The target is a bacterial type II toxin-antitoxin system HicA family toxin.

Target sequence: MLERAQDHPSGVKFRELCALAECFGFFPVRQKGSHHIFKREGFQKLLNFQESGSMAKAYQVRQLLSALEELGVL

Starting nanobody, numbered sequentially along the chain: QVQLQESGGGLVQAGGSLRLSCAASGRTSGVLAYGWFRQAPGKEREFVAAVIVPGGSTYNADSVKGRFTISRDNAKNTVSLQMNSLKPEDTAVYYCAALTYDRSTRALFAYWGQGTQVTVSS

Computed backbone of the complex, before any changes:
């Protein structure tokens, strides 16, 4: 339930990781099996998130965070 | 830590307009971005629009570009979605989201509202 997700202080689900990427302008360009590929206009790197279970992995979150740091958002 | 309450949904004819609002309360000073998402019956939730708090940049899904505009009123802690030229395919429950970043743990968090129904009749 979305109301239950209002208080997720300890991390993100994989679906939430993908939503976070979109909020910062990384849009899905393809999905190859379990791999979700995102691109942002004006940013050279693609984000490639492999879905494995319901939770995002730490390295995927770090990948997004590194991209956001490079963009100057954080 | 962040509470969100959507409002402004309803029934509207195709071609019409609606303005959704999202009131944010709690620890809003740490919010990095606000977004709107929607979920139509039988479909997965999809991104609609977002505003980045530092700098104020906005992003829209291709399906709503030119029609929907996200805006933020920092003084009132509200985020709005102006929806023009509505189509039946815009019918969905619309959710507000707030995205926070905890520097000490390097963790991202998403907080969601309860949703507001938008129904566009042809």
């Amino acid at each position: 339930m979305l109301e239950r997700a209002q208080d997720h202080p300890s991390g993100v689900k994989f679906r939430e990781l993908c939503a976070l990427a979109e909020c910062f302008g990384f849009f899905p360009v393809r999905q190859k099996g379990s791999h979700h590929i995102f691109k942002r206009e004006g940013f050279q790197k693609l984000l490639n998130f492999q879905e494995s279970g319901s939770m995002a992995k730490a390295y995927q979150v770090r990948q997004l965070l590194s991209a956001l740091e490079e963009l100057g958002v954080l | 830590q962040v509470q969100l309450q959507e409002s402004g949904g309803g029934l509207v004819q195709a071609g019409g307009s609606l303005r959704l609002s999202c009131a944010a309360s709690g620890r809003t000073s740490g919010v990095l971005a606000y977004g709107w998402f929607r979920q139509a019956p039988g479909k997965e939730r999809e991104f609609v629009a977002a505003v980045i708090v530092p700098g104020g940049s906005t992003y829209n899904a291709d399906s709503v570009k030119g029609r929907f505009t996200i805006s933020r009123d920092n003084a009132k802690n509200t985020v709005s979605l102006q929806m023009n030229s509505l189509k039946p395919e815009d019918t969905a429950v619309y959710y507000c989201a707030a995205l926070t970043y905890d520097r000490s743990t390097r963790a991202l968090f998403a907080y969601w509202g309860q949703g507001t129904q938008v129904t566009v009749s042809s």

All structures and binding outcomes described here were computed rather than measured.

## Mutant 1: position 108

L108->V in the binder likely made a far poorer binder than the parent sequence, and was discarded. In CDR3, L108 had rested against the target's helical residues L20, L64 and L65. With valine, the complex could not be modelled reliably. The shorter, beta-branched side chain may have fitted this hydrophobic patch badly.

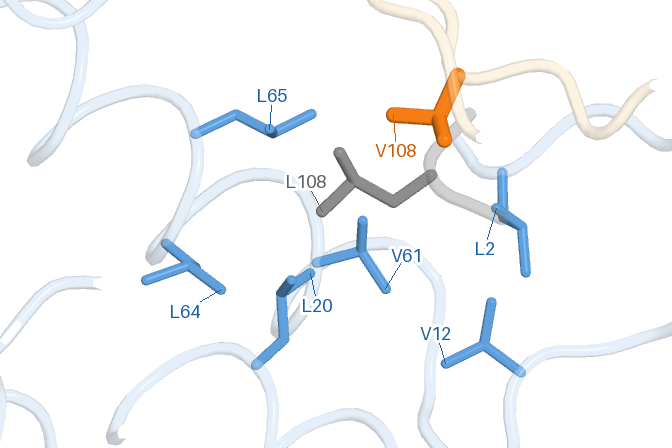
L108->V near target L20, L64 and L65, with the old side chain gray, the new one orange and target residues blue. Throughout, dashed lines are the polar contacts of just the one model drawn; the text counts only contacts that most of the models share.

## Mutant 2: positions 33, 54 and 107

The predicted affinity of the A33->S, P54->K, A107->T mutant came out ahead of the parent sequence. In CDR1, S33 kept alanine's contact with target F24 and added a hydrogen bond to the backbone of target C23. In CDR2, P54 had only grazed target V73, whereas K54 hydrogen-bonded to the backbone of target G72. In CDR3, T107 reached target R4 and Q6, where alanine had lacked a stable partner.

Binder F47 lost target C23, and binder Y59 lost target F24. The new contacts plausibly outweighed these losses, though no single mutation could be credited. All three were carried forward.

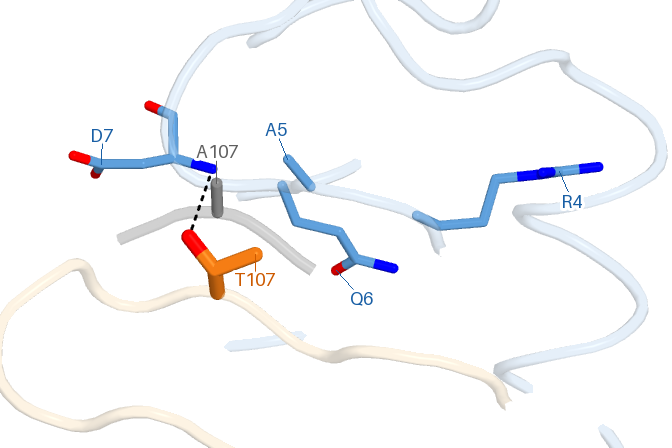
A107->T beside target R4, A5, Q6 and D7.

## Mutant 3: position 106

Computed affinity after R106->K stood level with that of the parent sequence. The CDR3 arginine had formed a salt bridge with target E69, while lysine merely brushed target L65. Binder F47 regained target C23, but binder T107 and F109 lost target Q6 and R4, respectively. The salt bridge appeared dispensable, and the parent stayed.

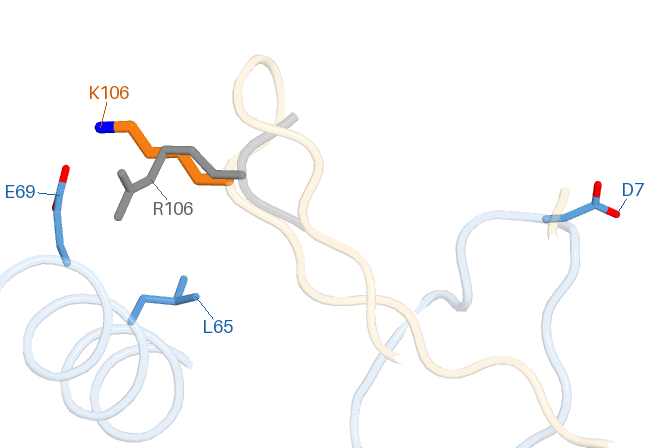
R106->K with target L65 and E69.

## Mutant 4: positions 59, 101 and 111

In simulations of the complex, the Y59->S, Y101->S, Y111->A mutant bound far less favorably than the parent sequence. Y59 in CDR2 had lain against target G25 and F27 and hydrogen-bonded to target R40. In CDR3, Y101 had touched target L74, while Y111 had no consistent partner. No dependable binding mode emerged. Removing three rings at once may have cost too much packing, but their contributions could not be separated. The mutant was dropped.

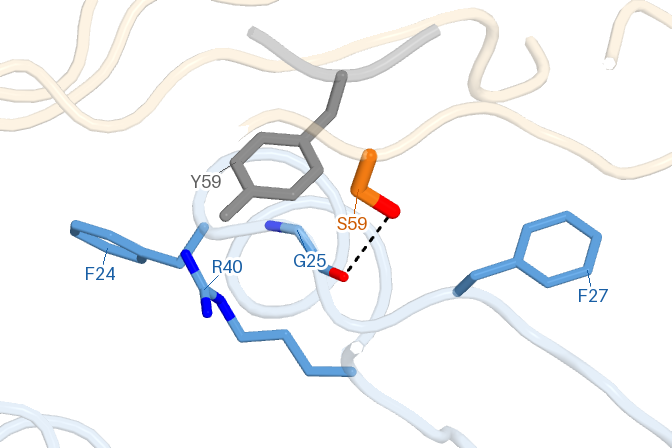
Y59->S near target G25, F27 and R40.

## Mutant 5: positions 50, 52 and 59

Together, A50->N, I52->Y and Y59->S were predicted to reduce binding sharply. In CDR2, A50 had sat against target C23, I52 against target F24, and Y59 against target G25, F27 and R40. The mutant's placement on the target was uncertain. Larger, more polar residues at 50 and 52 may have crowded a close hydrophobic fit, although Y59 was lost too. None was kept.

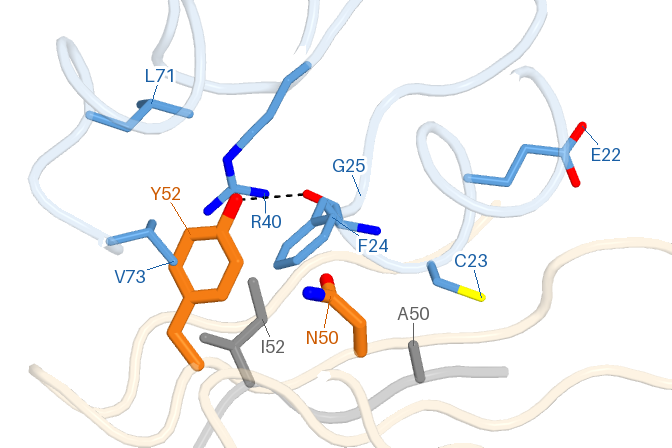
I52->Y and A50->N near target C23, F24 and V73.

## Mutant 6: position 99

Next came L99->Q, which badly hurt predicted binding to the target. L99 in CDR3 had contacted target L20, C23 and F24, a nonpolar stretch of helix. Glutamine yielded no trustworthy complex. A buried amide needs hydrogen-bond partners, and these side chains probably offered too little to repay its loss of water. The parent sequence remained.

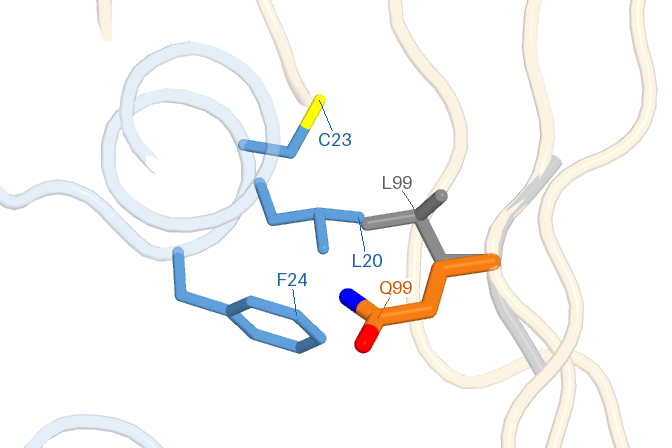
L99->Q, laid onto the parent's pose, with target L20, C23 and F24.

## Mutant 7: positions 32, 50 and 107

L32->M, A50->L and T107->Q likely made a much poorer binder than the parent sequence. L32 in CDR1 had touched target F24 and L74, A50 target C23, and T107 target R4 and Q6. No convincing arrangement was found for the mutant, and it was discarded. This was the second large decline involving a bigger residue at binder position 50. That suggested limited room there, but other mutations accompanied it both times.

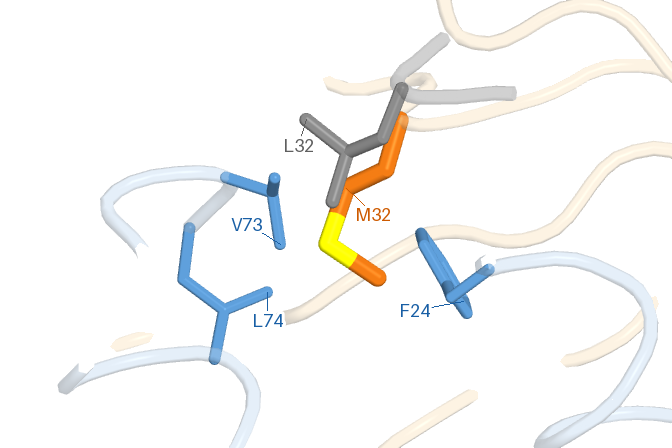
L32->M beside target F24, V73 and L74.

## Mutant 8: position 32

Set against the parent sequence, the modelled affinity of the L32->A mutant came out ahead. Alanine still touched target F24 and L74, so the contact changes lay elsewhere. Binder K54 moved its hydrogen bond from the backbone of target G72 to that of L74. Binder Y101 and R106 gained hydrogen bonds to target E69 and S66, respectively. Trimming CDR1 may have let the neighboring loops settle better. This became the parent sequence.

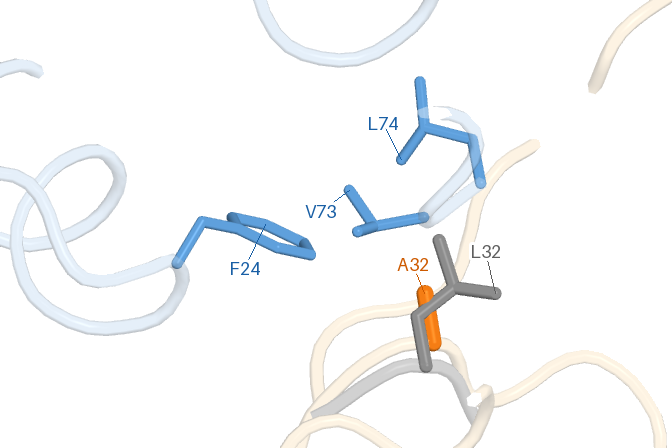
L32->A with target F24, V73 and L74.

## Mutant 9: position 111

Predicted affinity after Y111->E matched that of the parent sequence. By now, this CDR3 tyrosine lay against target L2, which glutamate hardly reached. Tolerance of such a different side chain suggested that this contact near the target's N-terminus mattered little. Tyrosine was retained.

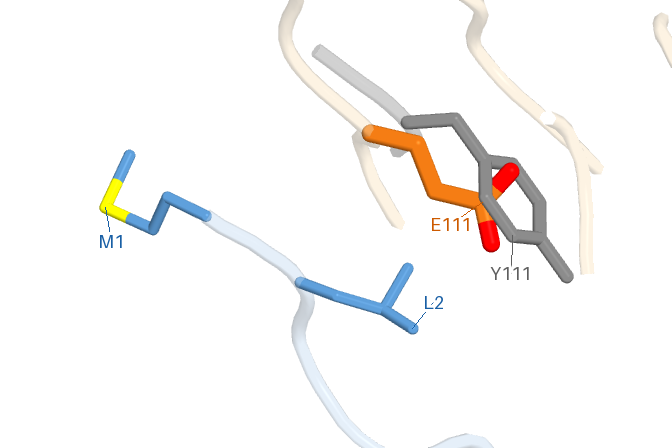
Y111->E near target M1 and L2.

## Mutant 10: position 99

In the modelled complex, the L99->V mutant bound more favorably than the parent sequence. Valine preserved the contacts with target L20, C23 and F24, and binder L108 regained contact with target L20. Unlike glutamine, valine kept the site nonpolar, and its smaller size may have allowed closer packing nearby. The mutation was carried forward.

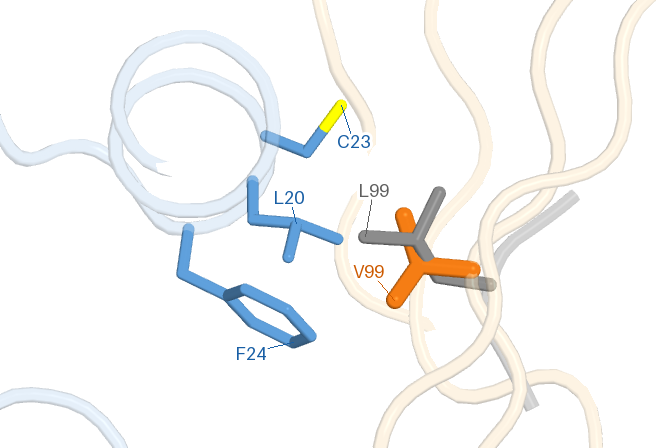
L99->V against target L20, C23 and F24.

## Mutant 11: positions 59, 106 and 108

In this binder, Y59->I, R106->N and L108->G reduced computed binding. I59 kept target G25 and F27 and added F24, but lost the hydrogen bond to target R40. N106 gave up the salt bridge with target E69 and only skimmed target L65. G108 also just skimmed L65, where leucine had covered target L20 and L65.

Lost hydrophobic packing was a plausible cause. However, this glycine-containing mutant declined less than L108->V had in the starting sequence, so side-chain size alone did not explain position 108. The parent sequence stayed.

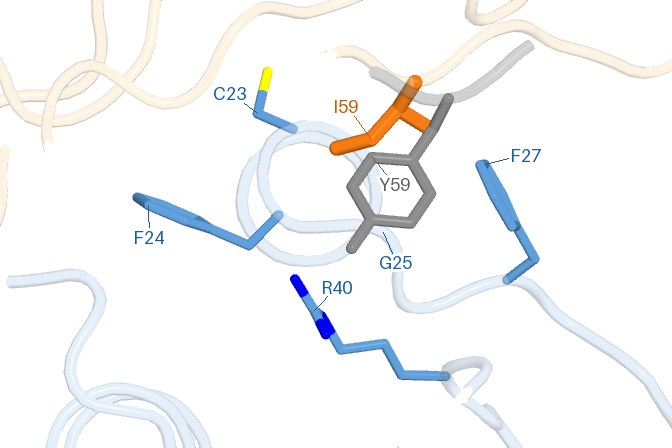
Y59->I near target F24, G25, F27 and R40.

## Mutant 12: positions 33, 101 and 103

Consider S33->D, Y101->T and R103->S, which severely hurt predicted binding. S33 had fitted against target C23 and F24, hydrogen-bonding to the C23 backbone. Y101 had contacted target L65, L74 and E69, while R103 in CDR3 had only grazed target L74. The mutant gave no reliable complex and was dropped. Aspartate would have placed a charge against a nonpolar surface without serine's hydrogen-bond donor, though lost packing at 101 could also have contributed.

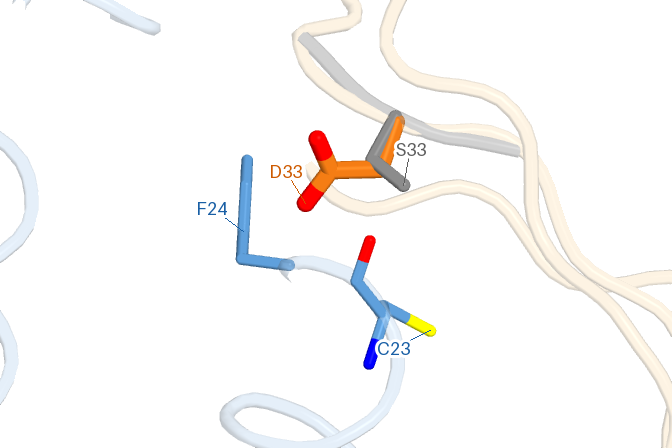
S33->D, laid onto the parent's pose, beside target C23 and F24.

## Mutant 13: position 109

F109->Y in the binder was likely on par with the parent sequence. The CDR3 phenylalanine had touched target Q6 and D7, and tyrosine touched target R4 instead. This position kept changing partners between models, suggesting a loose association with the target's N-terminal segment. The mutation was not adopted.

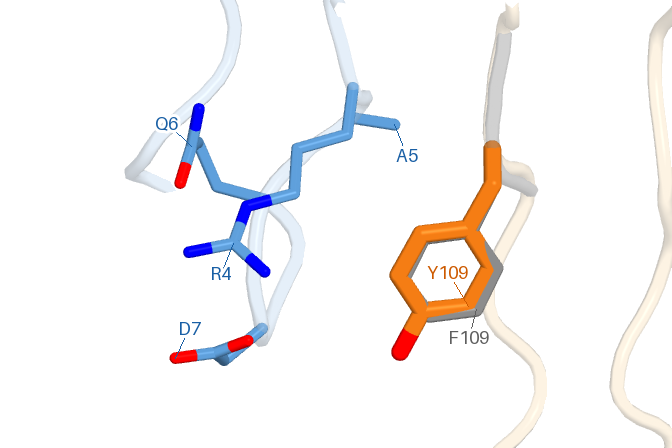
F109->Y beside target R4, Q6 and D7.

## Mutant 14: position 29

The computed affinity of the S29->F mutant came out even with the parent sequence. Neither residue at this CDR1 position made a lasting contact with the target, so the added ring apparently had nothing to bury itself against. Serine stayed.

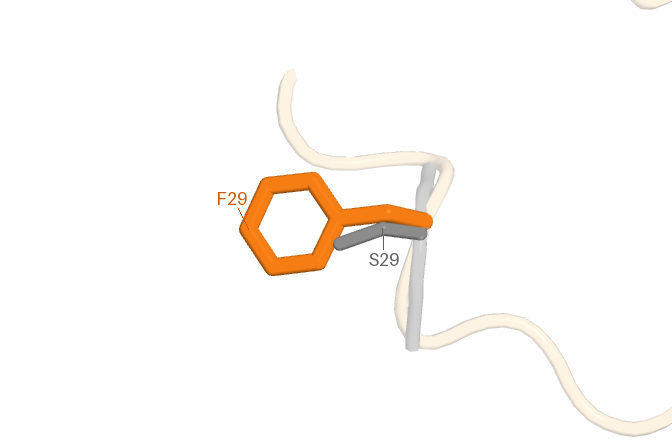
S29->F, with no target residue close enough to be drawn.

## Mutant 15: position 101

Modelled affinity after Y101->I stood level with that of the parent sequence. Isoleucine kept the packing against target L65 and L74 but could not hydrogen-bond to target E69. Binder K54 and R106 also lost contact with target L74 and L65, respectively. Hydrophobic bulk at 101 seemed sufficient, without a ring or hydroxyl. The parent was unchanged.

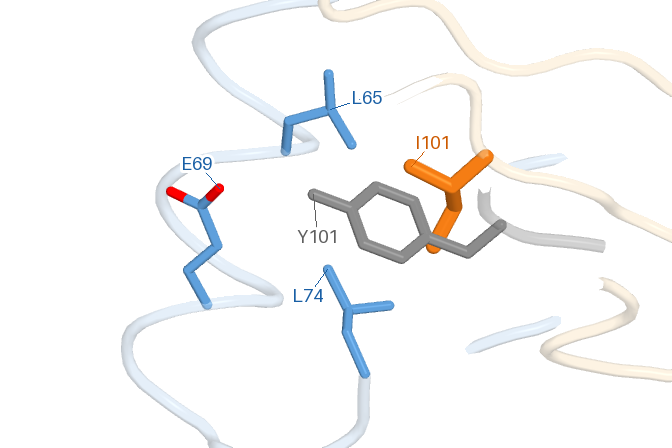
Y101->I with target L65, E69 and L74.

## Mutant 16: positions 59, 101 and 106

In simulations, the Y59->D, Y101->F, R106->I mutant bound about as favorably as the parent sequence. D59 kept target F27 but lost G25 and R40. F101 still covered target L65 and L74, while I106 scarcely met L65, and neither bonded to target E69. Binder K54 lost target L74.

The contacts did not explain why so many losses were tolerated. Still, Y59 was evidently replaceable here, which cautioned against blaming it alone for earlier declines. These mutations were not kept.

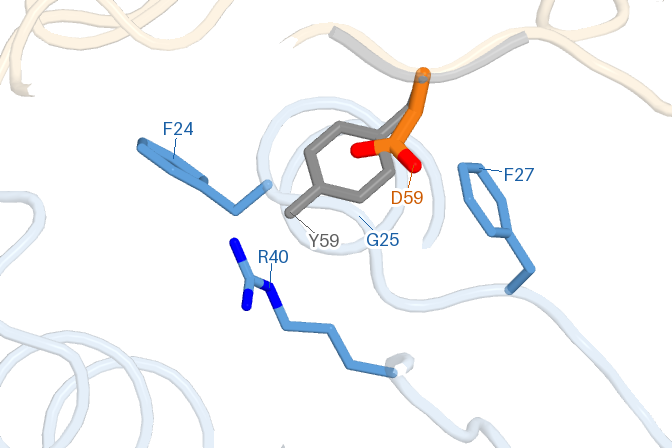
Y59->D near target G25, F27 and R40.

## Mutant 17: positions 105, 106 and 109

In CDR3, T105->R, R106->Y and F109->K together boosted predicted binding. Position 105 had no stable target contact before or after. Y106 replaced arginine's salt bridge to target E69 with a hydrogen bond and lay along target R62, L65 and E69. K109 left target Q6 and D7 and only brushed L20. Binder A110 gained target E16, while binder K54 lost target L74 and binder Y101 lost its bond to E69.

The ring's broad contact with the helix was a plausible source of the gain, although it was never tested alone. All three mutations entered the parent sequence.

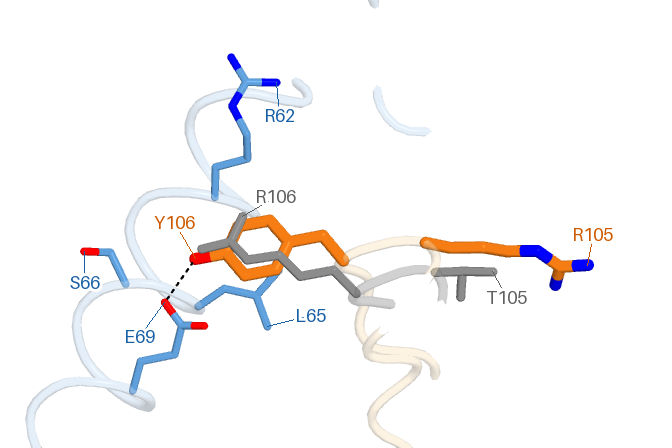
R106->Y and T105->R near target R62, L65, S66 and E69.

## Mutant 18: position 33

Now take S33->L, which greatly hurt predicted binding. Leucine still touched target C23 and F24 but could not make serine's hydrogen bond to the C23 backbone. Binder A110 and W112 also lost target E16 and A19, respectively, suggesting that the extra bulk shifted the nanobody. Serine was retained.

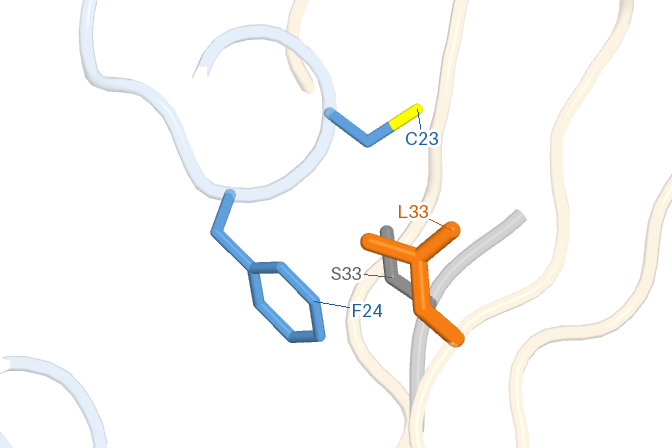
S33->L against target C23 and F24.

## The resulting design

Mutant 17 was the best design overall, with a confidently modelled interface and far better predicted binding than the start. It carried L32->A, A33->S, P54->K, L99->V, T105->R, R106->Y, A107->T and F109->K.

Final sequence: QVQLQESGGGLVQAGGSLRLSCAASGRTSGVASYGWFRQAPGKEREFVAAVIVKGGSTYNADSVKGRFTISRDNAKNTVSLQMNSLKPEDTAVYYCAAVTYDRSRYTLKAYWGQGTQVTVSS

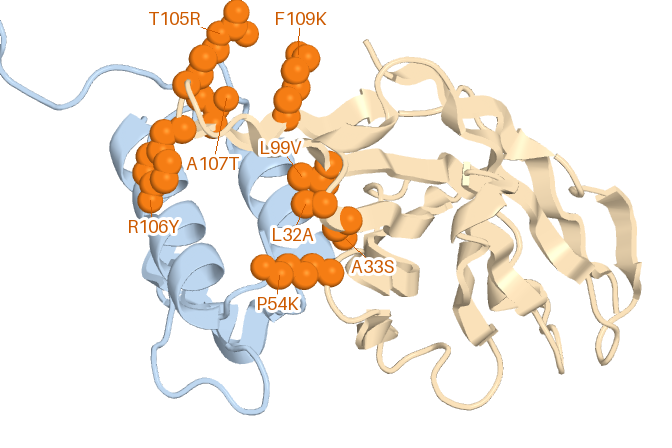
The final complex, with the target pale blue, the binder pale orange and side chains that differ from the start as orange spheres.

## What this target wants from a binder

The predictions favored close, mostly nonpolar packing around target A19, L20, C23 and F24. Compact binder residues suited this helix: alanine at 32, valine at 99, and serine at 33, whose hydroxyl reached the target backbone. Binder A50, I52 and the framework residues F37, F47 and W112 completed the surrounding surface, although none was varied alone.

Around target L64, L65 and L74, the models favored larger side chains. These were leucine at binder position 108, a bulky hydrophobic residue at 101 and, tentatively, tyrosine at 106 to lie along the helix and bond to target E69. Binder positions 29, 109 and 111 were permissive, and neither the salt bridge to target E69 nor the hydrogen bond to target R40 appeared essential.

The clearest changes to avoid, each predicted to be very damaging alone, were the polar glutamine at binder position 99, the bulky leucine at 33 and the shorter valine at 108. Combined mutations also argued, less firmly, against a charge at 33, larger residues at 50 and small polar residues at 101.